Researcher: The target is a DUF779 domain-containing protein from unclassified Caudoviricetes.

Target sequence: MTSNVTIEDRYRSALTEVRMNSDVLVFDNYPSCCGSCAGSEIEHENPDADYVYFINTQGRGLMFKDGEPYHFEDPEDMEPERPATNVYFSHSTLKAAGILRDAFVKFGLTVEWNGSDVKCVTLKF

Starting minibinder: SSLSSLKGLSEEAAKEMIEIIKEMALKNPDFREELKNLAKGEPAKNPKGREAFKELVKILSERTGVPKIIILANMEELAIIVVEELEEELEQ

Predicted structure:
Amino acid sequence: MTSNVTIEDRYRSALTEVRMNSDVLVFDNYPSCCGSCAGSEIEHENPDADYVYFINTQGRGLMFKDGEPYHFEDPEDMEPERPATNVYFSHSTLKAAGILRDAFVKFGLTVEWNGSDVKCVTLKF
Amino acid sequence: SSLSSLKGLSEEAAKEMIEIIKEMALKNPDFREELKNLAKGEPAKNPKGREAFKELVKILSERTGVPKIIILANMEELAIIVVEELEEELEQ
């Protein structure tokens, strides 16, 4: 029985799967003031890499309490401010997006992605 | 890092996993490199280390009876614990 498996367990397992079983780089909760800044920094430090990310500011950061997902406002004082319903992963390539989507589906999470390089992979809770 | 941060694992299972991971890291430099990356939250880059990781998850599940999804969910914290223990032992 997997009835004790939490949303947090599924999320962390999916990211571990991507990190350890593909060449896609995962930068969840990336410390940056904006998505464009994060993308530029990641690309500069990892030229030609396949990667996915979301930032930990602007209320987009993800944390868990009792296995349930929340957003926080201040990365320096993380409190579960409001339940998370969506996390939007930016991606460098269609390959990275597809691998991330498949990992989330493998571990029983709901994801929306239209297959386009202009739309985020959206993890839904 | 402490054992209390390992969710869904008994203390006995967690201790056994830590010893198995430590043993593999001591024997396999490619795995040890990727374990250190995982402990820092950095991407895994070494294909030989990734293959050892797949074998590790299988071994941990078989030895402890813990489902693979729970092992994977705790793997980052387990890596932190093992790397800290290995570094402390080498510093002495």

Modeller: Every structure and binding effect here is a computed prediction, not a measurement.

Researcher: If I introduce P43I+R50L+I70M into the binder, does predicted binding go down?

Modeller: Yes, it drops sharply. Originally, binder loop residue P43 rests against target L25 and F27, while binder R50, in helix 3, contacts target M20 and N21 and hydrogen-bonds to the S22 backbone. Leucine's side chain cannot make that bond, which may contribute, but the variant has no reliable pose to inspect. The starting design remains the template, the best so far.

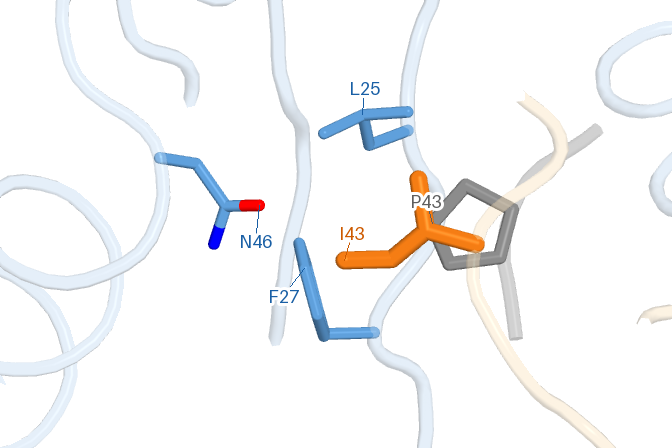
P43I near target L25 and F27, with the old side chain gray, the new one orange and target residues blue. Only one of the repeated predictions is pictured each time, with dashes for its possible hydrogen bonds; a bond that most other predictions lack is treated as absent in the text.

Researcher: If you tried F53A+K54L+I70F+A73T, what would you anticipate?

Modeller: A large predicted decline, with no dependable placement. Alanine removes the binder ring that covered target T16 and M20, and threonine adds bulk where binder A73, in helix 4, meets target D9 and S13. Either could matter, but the mutations cannot be separated.

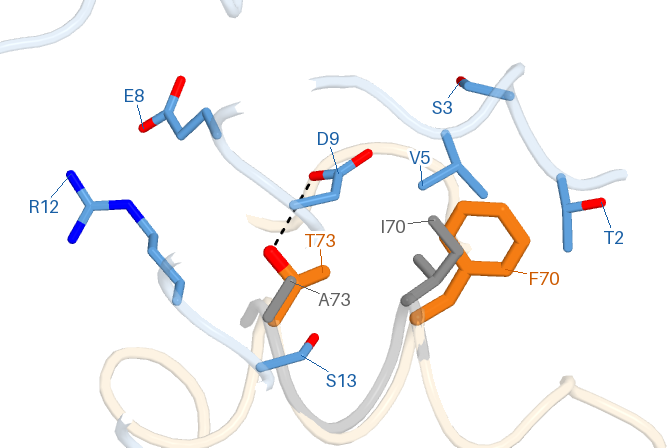
A73T and I70F near target V5, D9 and S13.

Researcher: Does P43F+R50K weaken or strengthen binding?

Modeller: It weakens it in the prediction. Phenylalanine keeps target L25 but loses F27. Lysine preserves the bond to the target's S22 backbone but loses N21, so conserving the charge doesn't conserve every contact.

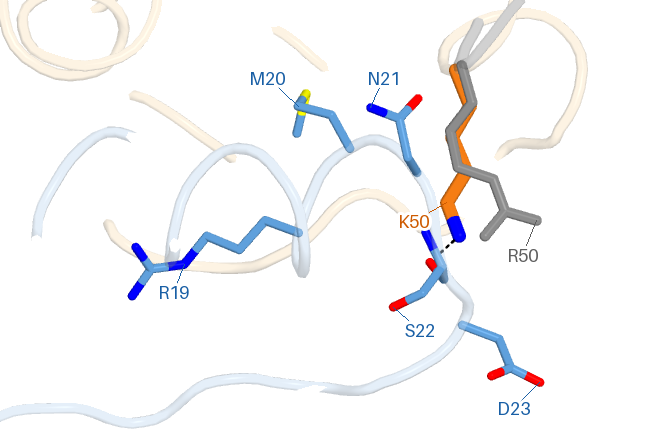
R50K beside target M20, N21 and S22.

Researcher: Would P43V+K54T+A73L hurt how this binder sticks?

Modeller: Yes, it's predicted to hurt badly, leaving the pose uncertain. Threonine may be too short to reach target N21 as binder K54 does, and leucine may crowd the close approach to target D9 and S13.

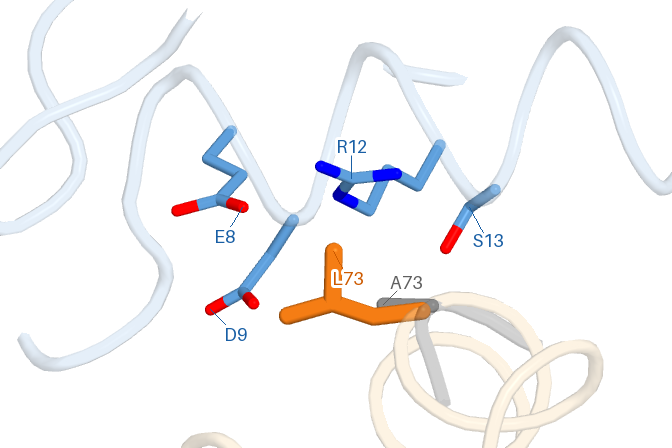
A73L laid onto the earlier design's pose, near target D9 and S13.

Researcher: True or false: E34I+A73Q would boost predicted affinity.

Modeller: False; it falls steeply, and no convincing complex emerges. Binder E34 only grazes target M20, whereas binder A73 sits against target D9 and bonds to S13 through its backbone. I suspect glutamine is too large there, though it isn't tested alone.

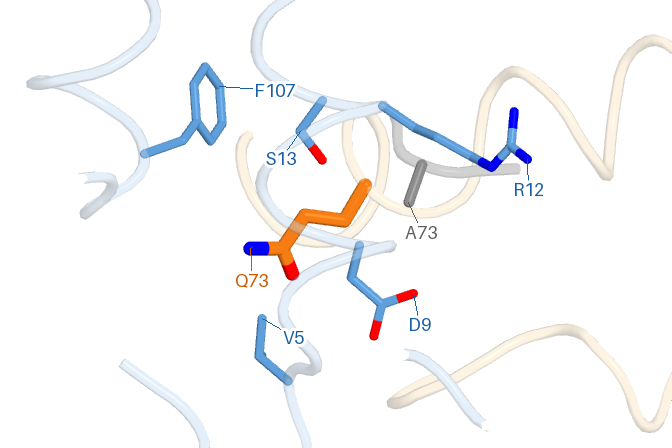
A73Q near target D9, R12 and S13.

Researcher: So if I introduce K7R+P43N+E87K, does binding go down?

Modeller: No, predicted binding goes up, and this becomes the template. Binder R7 keeps the salt bridge to target E8 and adds packing there, despite the nearby positive charge of target R12. Binder N43 retains target L25 and trades F27 for a hydrogen bond to the V26 backbone, which proline cannot donate. Both are plausible contributors; binder K87 makes no lasting contact.

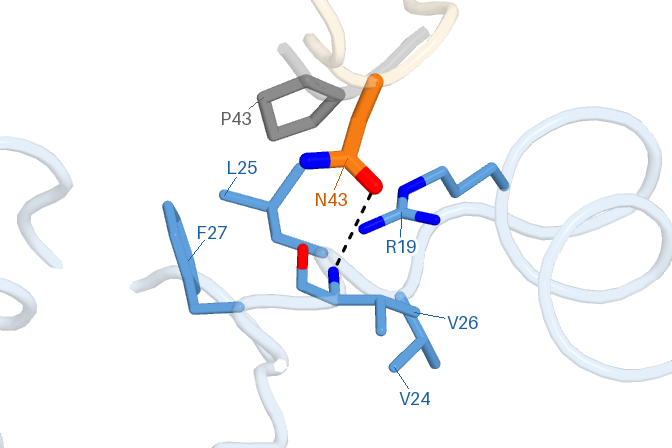
P43N beside target L25, V26 and F27.

Researcher: What would you anticipate from I69T+E76R?

Modeller: A decline in modelled binding. Binder I69 lies against target V5, R10 and F107; the smaller, polar threonine keeps only V5 of these, probably covering this greasy patch less well. Binder R76 finds no steady partner, and binder N43 shifts its backbone partner from target V26 to V24.

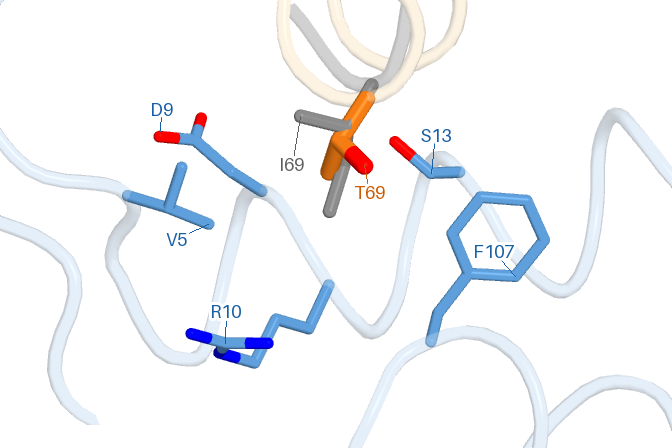
I69T near target V5, R10 and F107.

Researcher: Does R50W+A73L weaken or strengthen binding?

Modeller: It greatly weakens predicted binding, with no trustworthy pose. In this template, binder R50 forms a salt bridge with target D23, which tryptophan cannot replace. Binder position 73 is also enlarged again, so either mutation could be responsible.

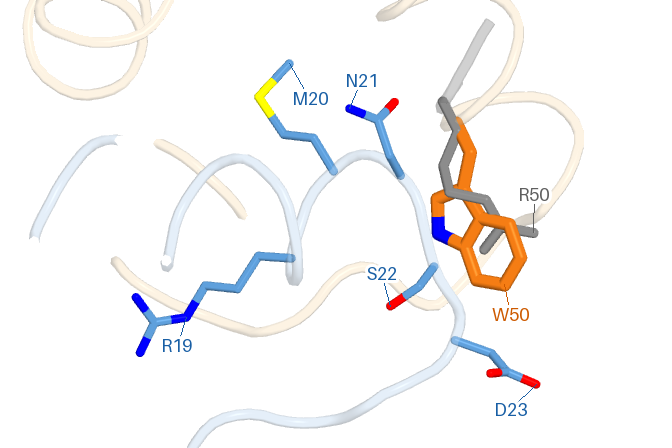
R50W near target M20 and D23.

Researcher: Would N43A+F53H hurt binding?

Modeller: Yes, it's predicted to hurt a great deal. Alanine still touches target L25 but loses the hydrogen bond to V26. Histidine still meets target M20, though a more polar ring may suit methionine less. The salt bridge from binder R50 to target D23 also disappears.

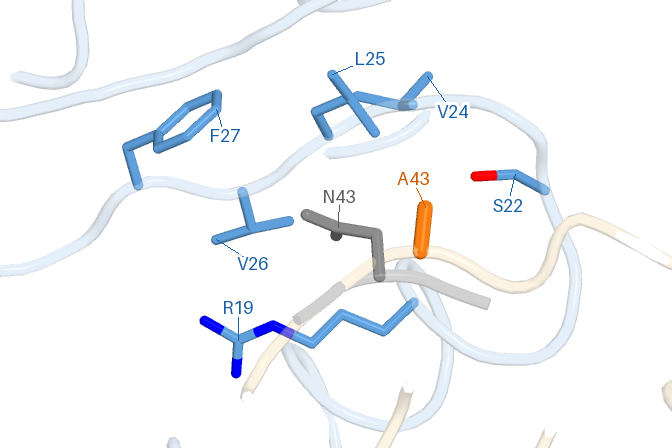
N43A beside target L25 and V26.

Researcher: True or false: N37R+P67I would boost affinity.

Modeller: True, computed affinity goes up, and both mutations join the template. Binder I67 brushes target T2 and V5, where proline had no steady contact, while binder position 37 has no lasting partner before or after. These contacts hardly explain the gain.

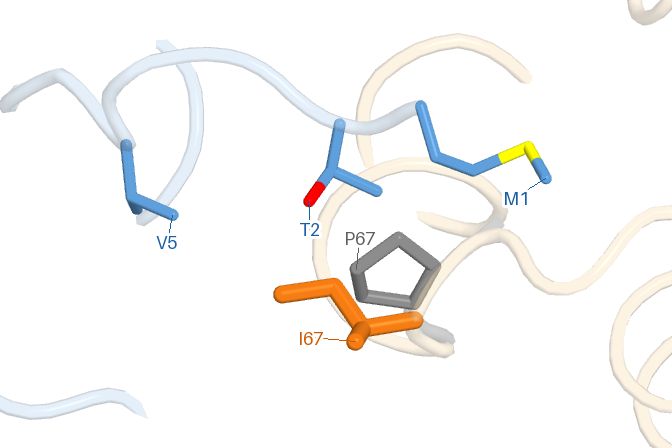
P67I near target M1, T2 and V5.

Researcher: If I introduce N43L+F53V+K54R+I67Q, does binding go down?

Modeller: Yes, it's predicted to drop heavily, and the binder cannot be placed reliably. Leucine lacks the amide that bonded to the target's V26 backbone, and valine has less reach toward target M20 than phenylalanine. Those are possible causes only.

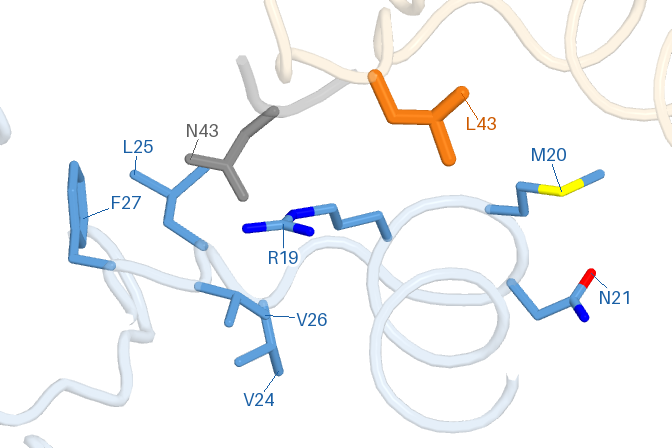
N43L near target V24, L25 and V26.

Researcher: If you tried N43T+I67S, what would you expect?

Modeller: Essentially no change in predicted binding, so the template stays. Threonine bonds to the backbone of target V24 instead of V26, and binder G41 and A44 gain backbone bonds to target R19. These may offset losing binder I67's light touch and binder K54's contact with target N21.

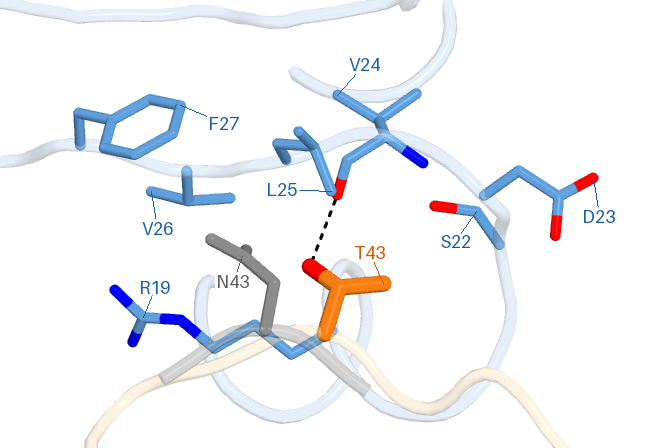
N43T near target R19, V24 and V26.

Researcher: Does M24F+E34A weaken or strengthen binding?

Modeller: It strengthens modelled binding, giving a new template. Binder F24 has no steady target contact, and binder A34 just skims target M20. The loop rearranges, however: binder G41 bonds to target R19, and binder N43 leaves target L25 and V26 for R19 and the S22 backbone. The benefit may therefore be indirect.

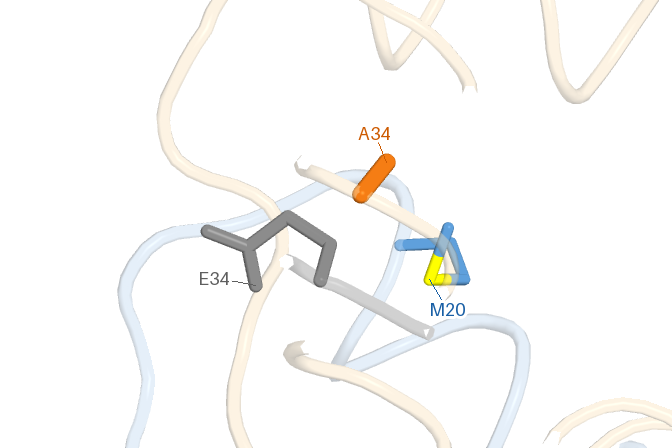
E34A beside target M20.

Researcher: Would N43V+I69L+E77W hurt how it sticks?

Modeller: Yes, the predicted damage is large. Valine touches target D23 and L25 but cannot keep asparagine's bonds to the S22 and V24 backbones. Leucine retains target V5 and F107 while exchanging R10 for D9 and S13, and tryptophan finds no partner. The lost hydrogen bonds seem the likeliest cause.

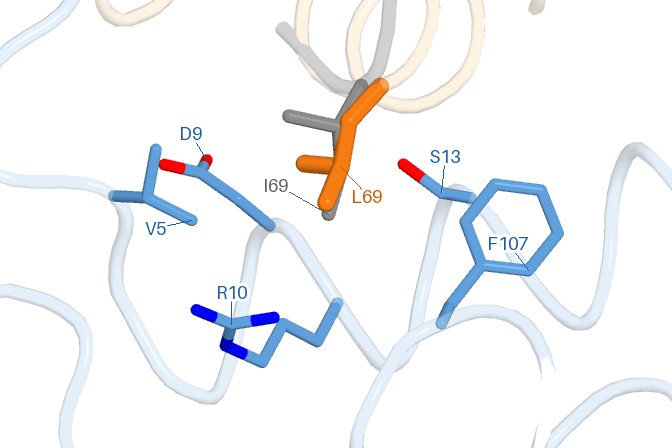
I69L near target V5, D9, S13 and F107.

Researcher: True or false: G8Q+G41K+L56V+I69V would boost affinity.

Modeller: True, predicted affinity rises, and all are carried forward. Both glycines give way to side chains that reach polar partners. Binder Q8 hydrogen-bonds to target D9 and the N4 backbone. Binder K41 forms a salt bridge with target D28 and lies along R19 despite their like charges. These additions may outweigh binder V69 losing target R10, since it keeps V5 and F107. Binder V56 makes no steady contact.

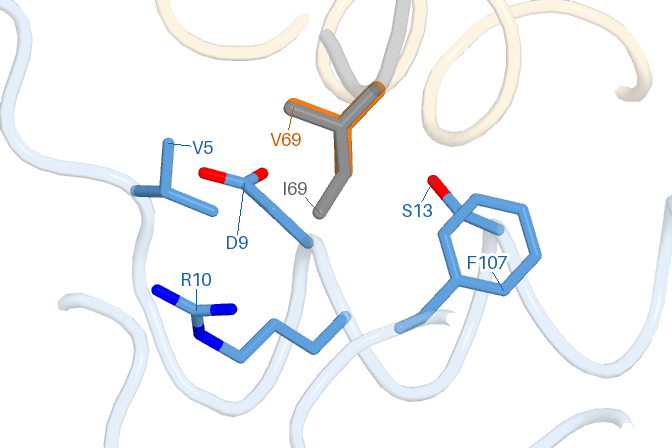
I69V near target V5, R10 and F107.

Researcher: So if I introduce R7A+N43D+R50Q, does binding go down?

Modeller: Yes, computed binding plunges. Alanine loses the salt bridges to target E8 and D9, and glutamine loses the one to D23. Aspartate, lacking asparagine's donor group, gives up the backbone bonds to target S22 and V24. Each mutation also makes the binder more negative, probably unhelpful near these acidic residues.

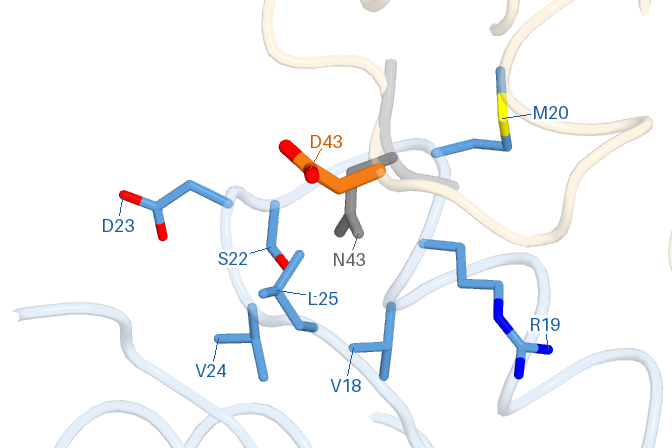
N43D near target S22, D23, V24 and L25.

Researcher: What outcome would you anticipate for L38M+E76K?

Modeller: A predicted decline. Methionine contacts target T16 and M20 just as leucine did. Lysine loses glutamate's faint contact with target R19, and nearby packing reshuffles, with binder F53 leaving target T16 as binder L72 and M75 settle against it. The charge reversal may matter, but the contacts give no clear explanation.

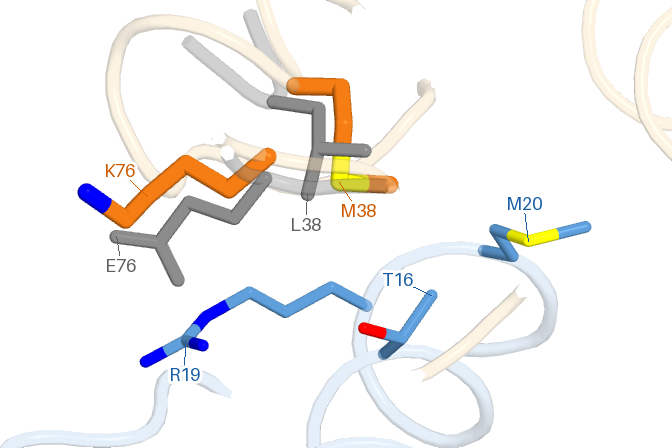
L38M and E76K near target T16, R19 and M20.

Researcher: Does K45I+R50K weaken or strengthen binding?

Modeller: It's predicted to weaken it. Binder K50 keeps the salt bridge to target D23 but loses arginine's packing along M20, N21 and S22 and its backbone bond. Isoleucine drops a marginal contact with target D23. As in the earlier trial containing R50K, arginine's broad, flat tip seems to offer more than charge.

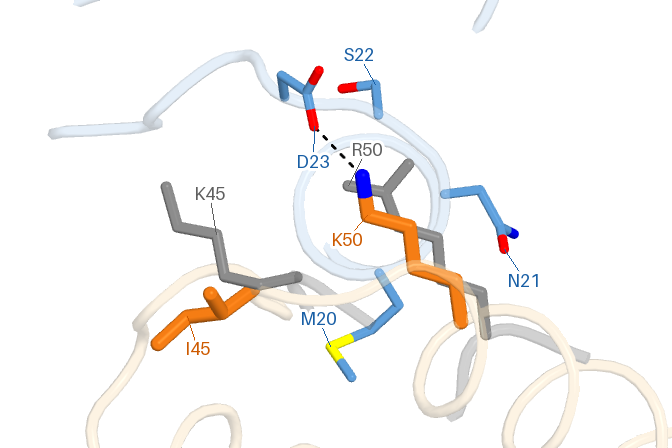
R50K and K45I near target M20, N21, S22 and D23.

Researcher: Would Q8M+L72N hurt binding?

Modeller: Yes, it's expected to hurt severely. Methionine touches target N4 but loses glutamine's hydrogen bonds to N4 and D9. Asparagine keeps the binder's backbone bond to target T16 but loses leucine's contact with F107. The pair appears to mismatch both sites, putting a nonpolar group at a polar spot and the reverse.

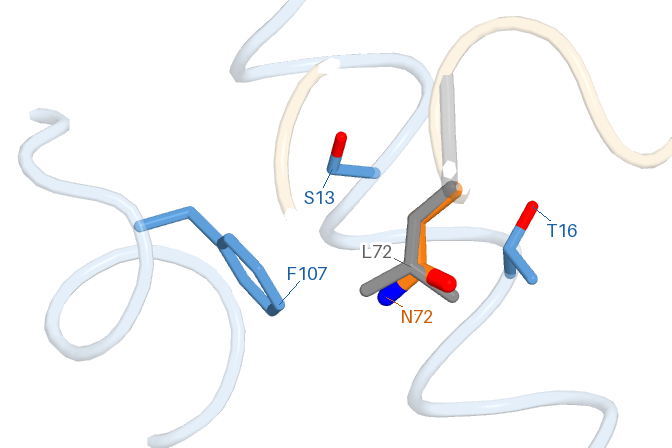
L72N near target S13, T16 and F107.

Researcher: Which design is best overall?

Modeller: The template completed by G8Q+G41K+L56V+I69V, which also carries K7R+P43N+E87K, N37R+P67I and M24F+E34A. It is predicted to bind far better than the start, with a confidently modelled interface.

Final sequence: SSLSSLRQLSEEAAKEMIEIIKEFALKNPDFREALKRLAKKENAKNPKGREAFKEVVKILSERTGVIKVIILANMEELAIIVVEELKEELEQ

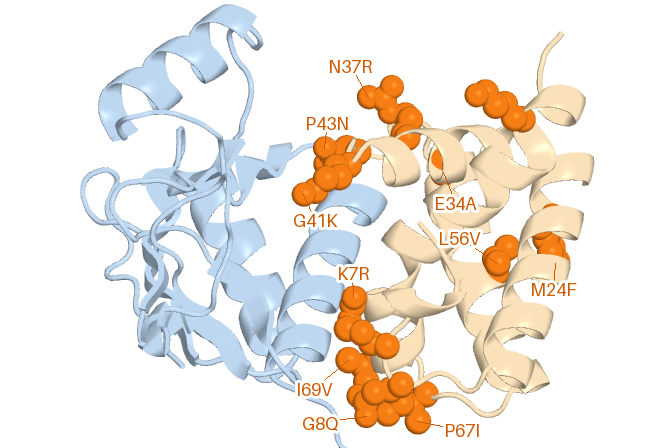
The final complex, with the target pale blue, the binder pale orange and side chains that differ from the start as orange spheres.

Researcher: What does this target want from a binder?

Modeller: The mutations come in groups, so individual preferences are inferences. The predictions favor nonpolar cover at the centre: binder L38 and F53 over target T16 and M20, binder V69 and L72 against target F107, and a small alanine at binder position 73, whose backbone bonds to target S13.

Around that, they favor polar partners: binder R7 for target E8 and D9, binder Q8 for target N4 and D9, binder K41 for target D28, and binder R50 for the target stretch from M20 to D23. Binder position 43 seems to need a small, neutral hydrogen-bond donor facing the target backbone, either asparagine or possibly threonine.

They disfavor enlarging binder A73, replacing R50 even with lysine, giving up F53, making binder positions 69 or 72 polar, and swapping binder N43 for a nonpolar or acidic residue.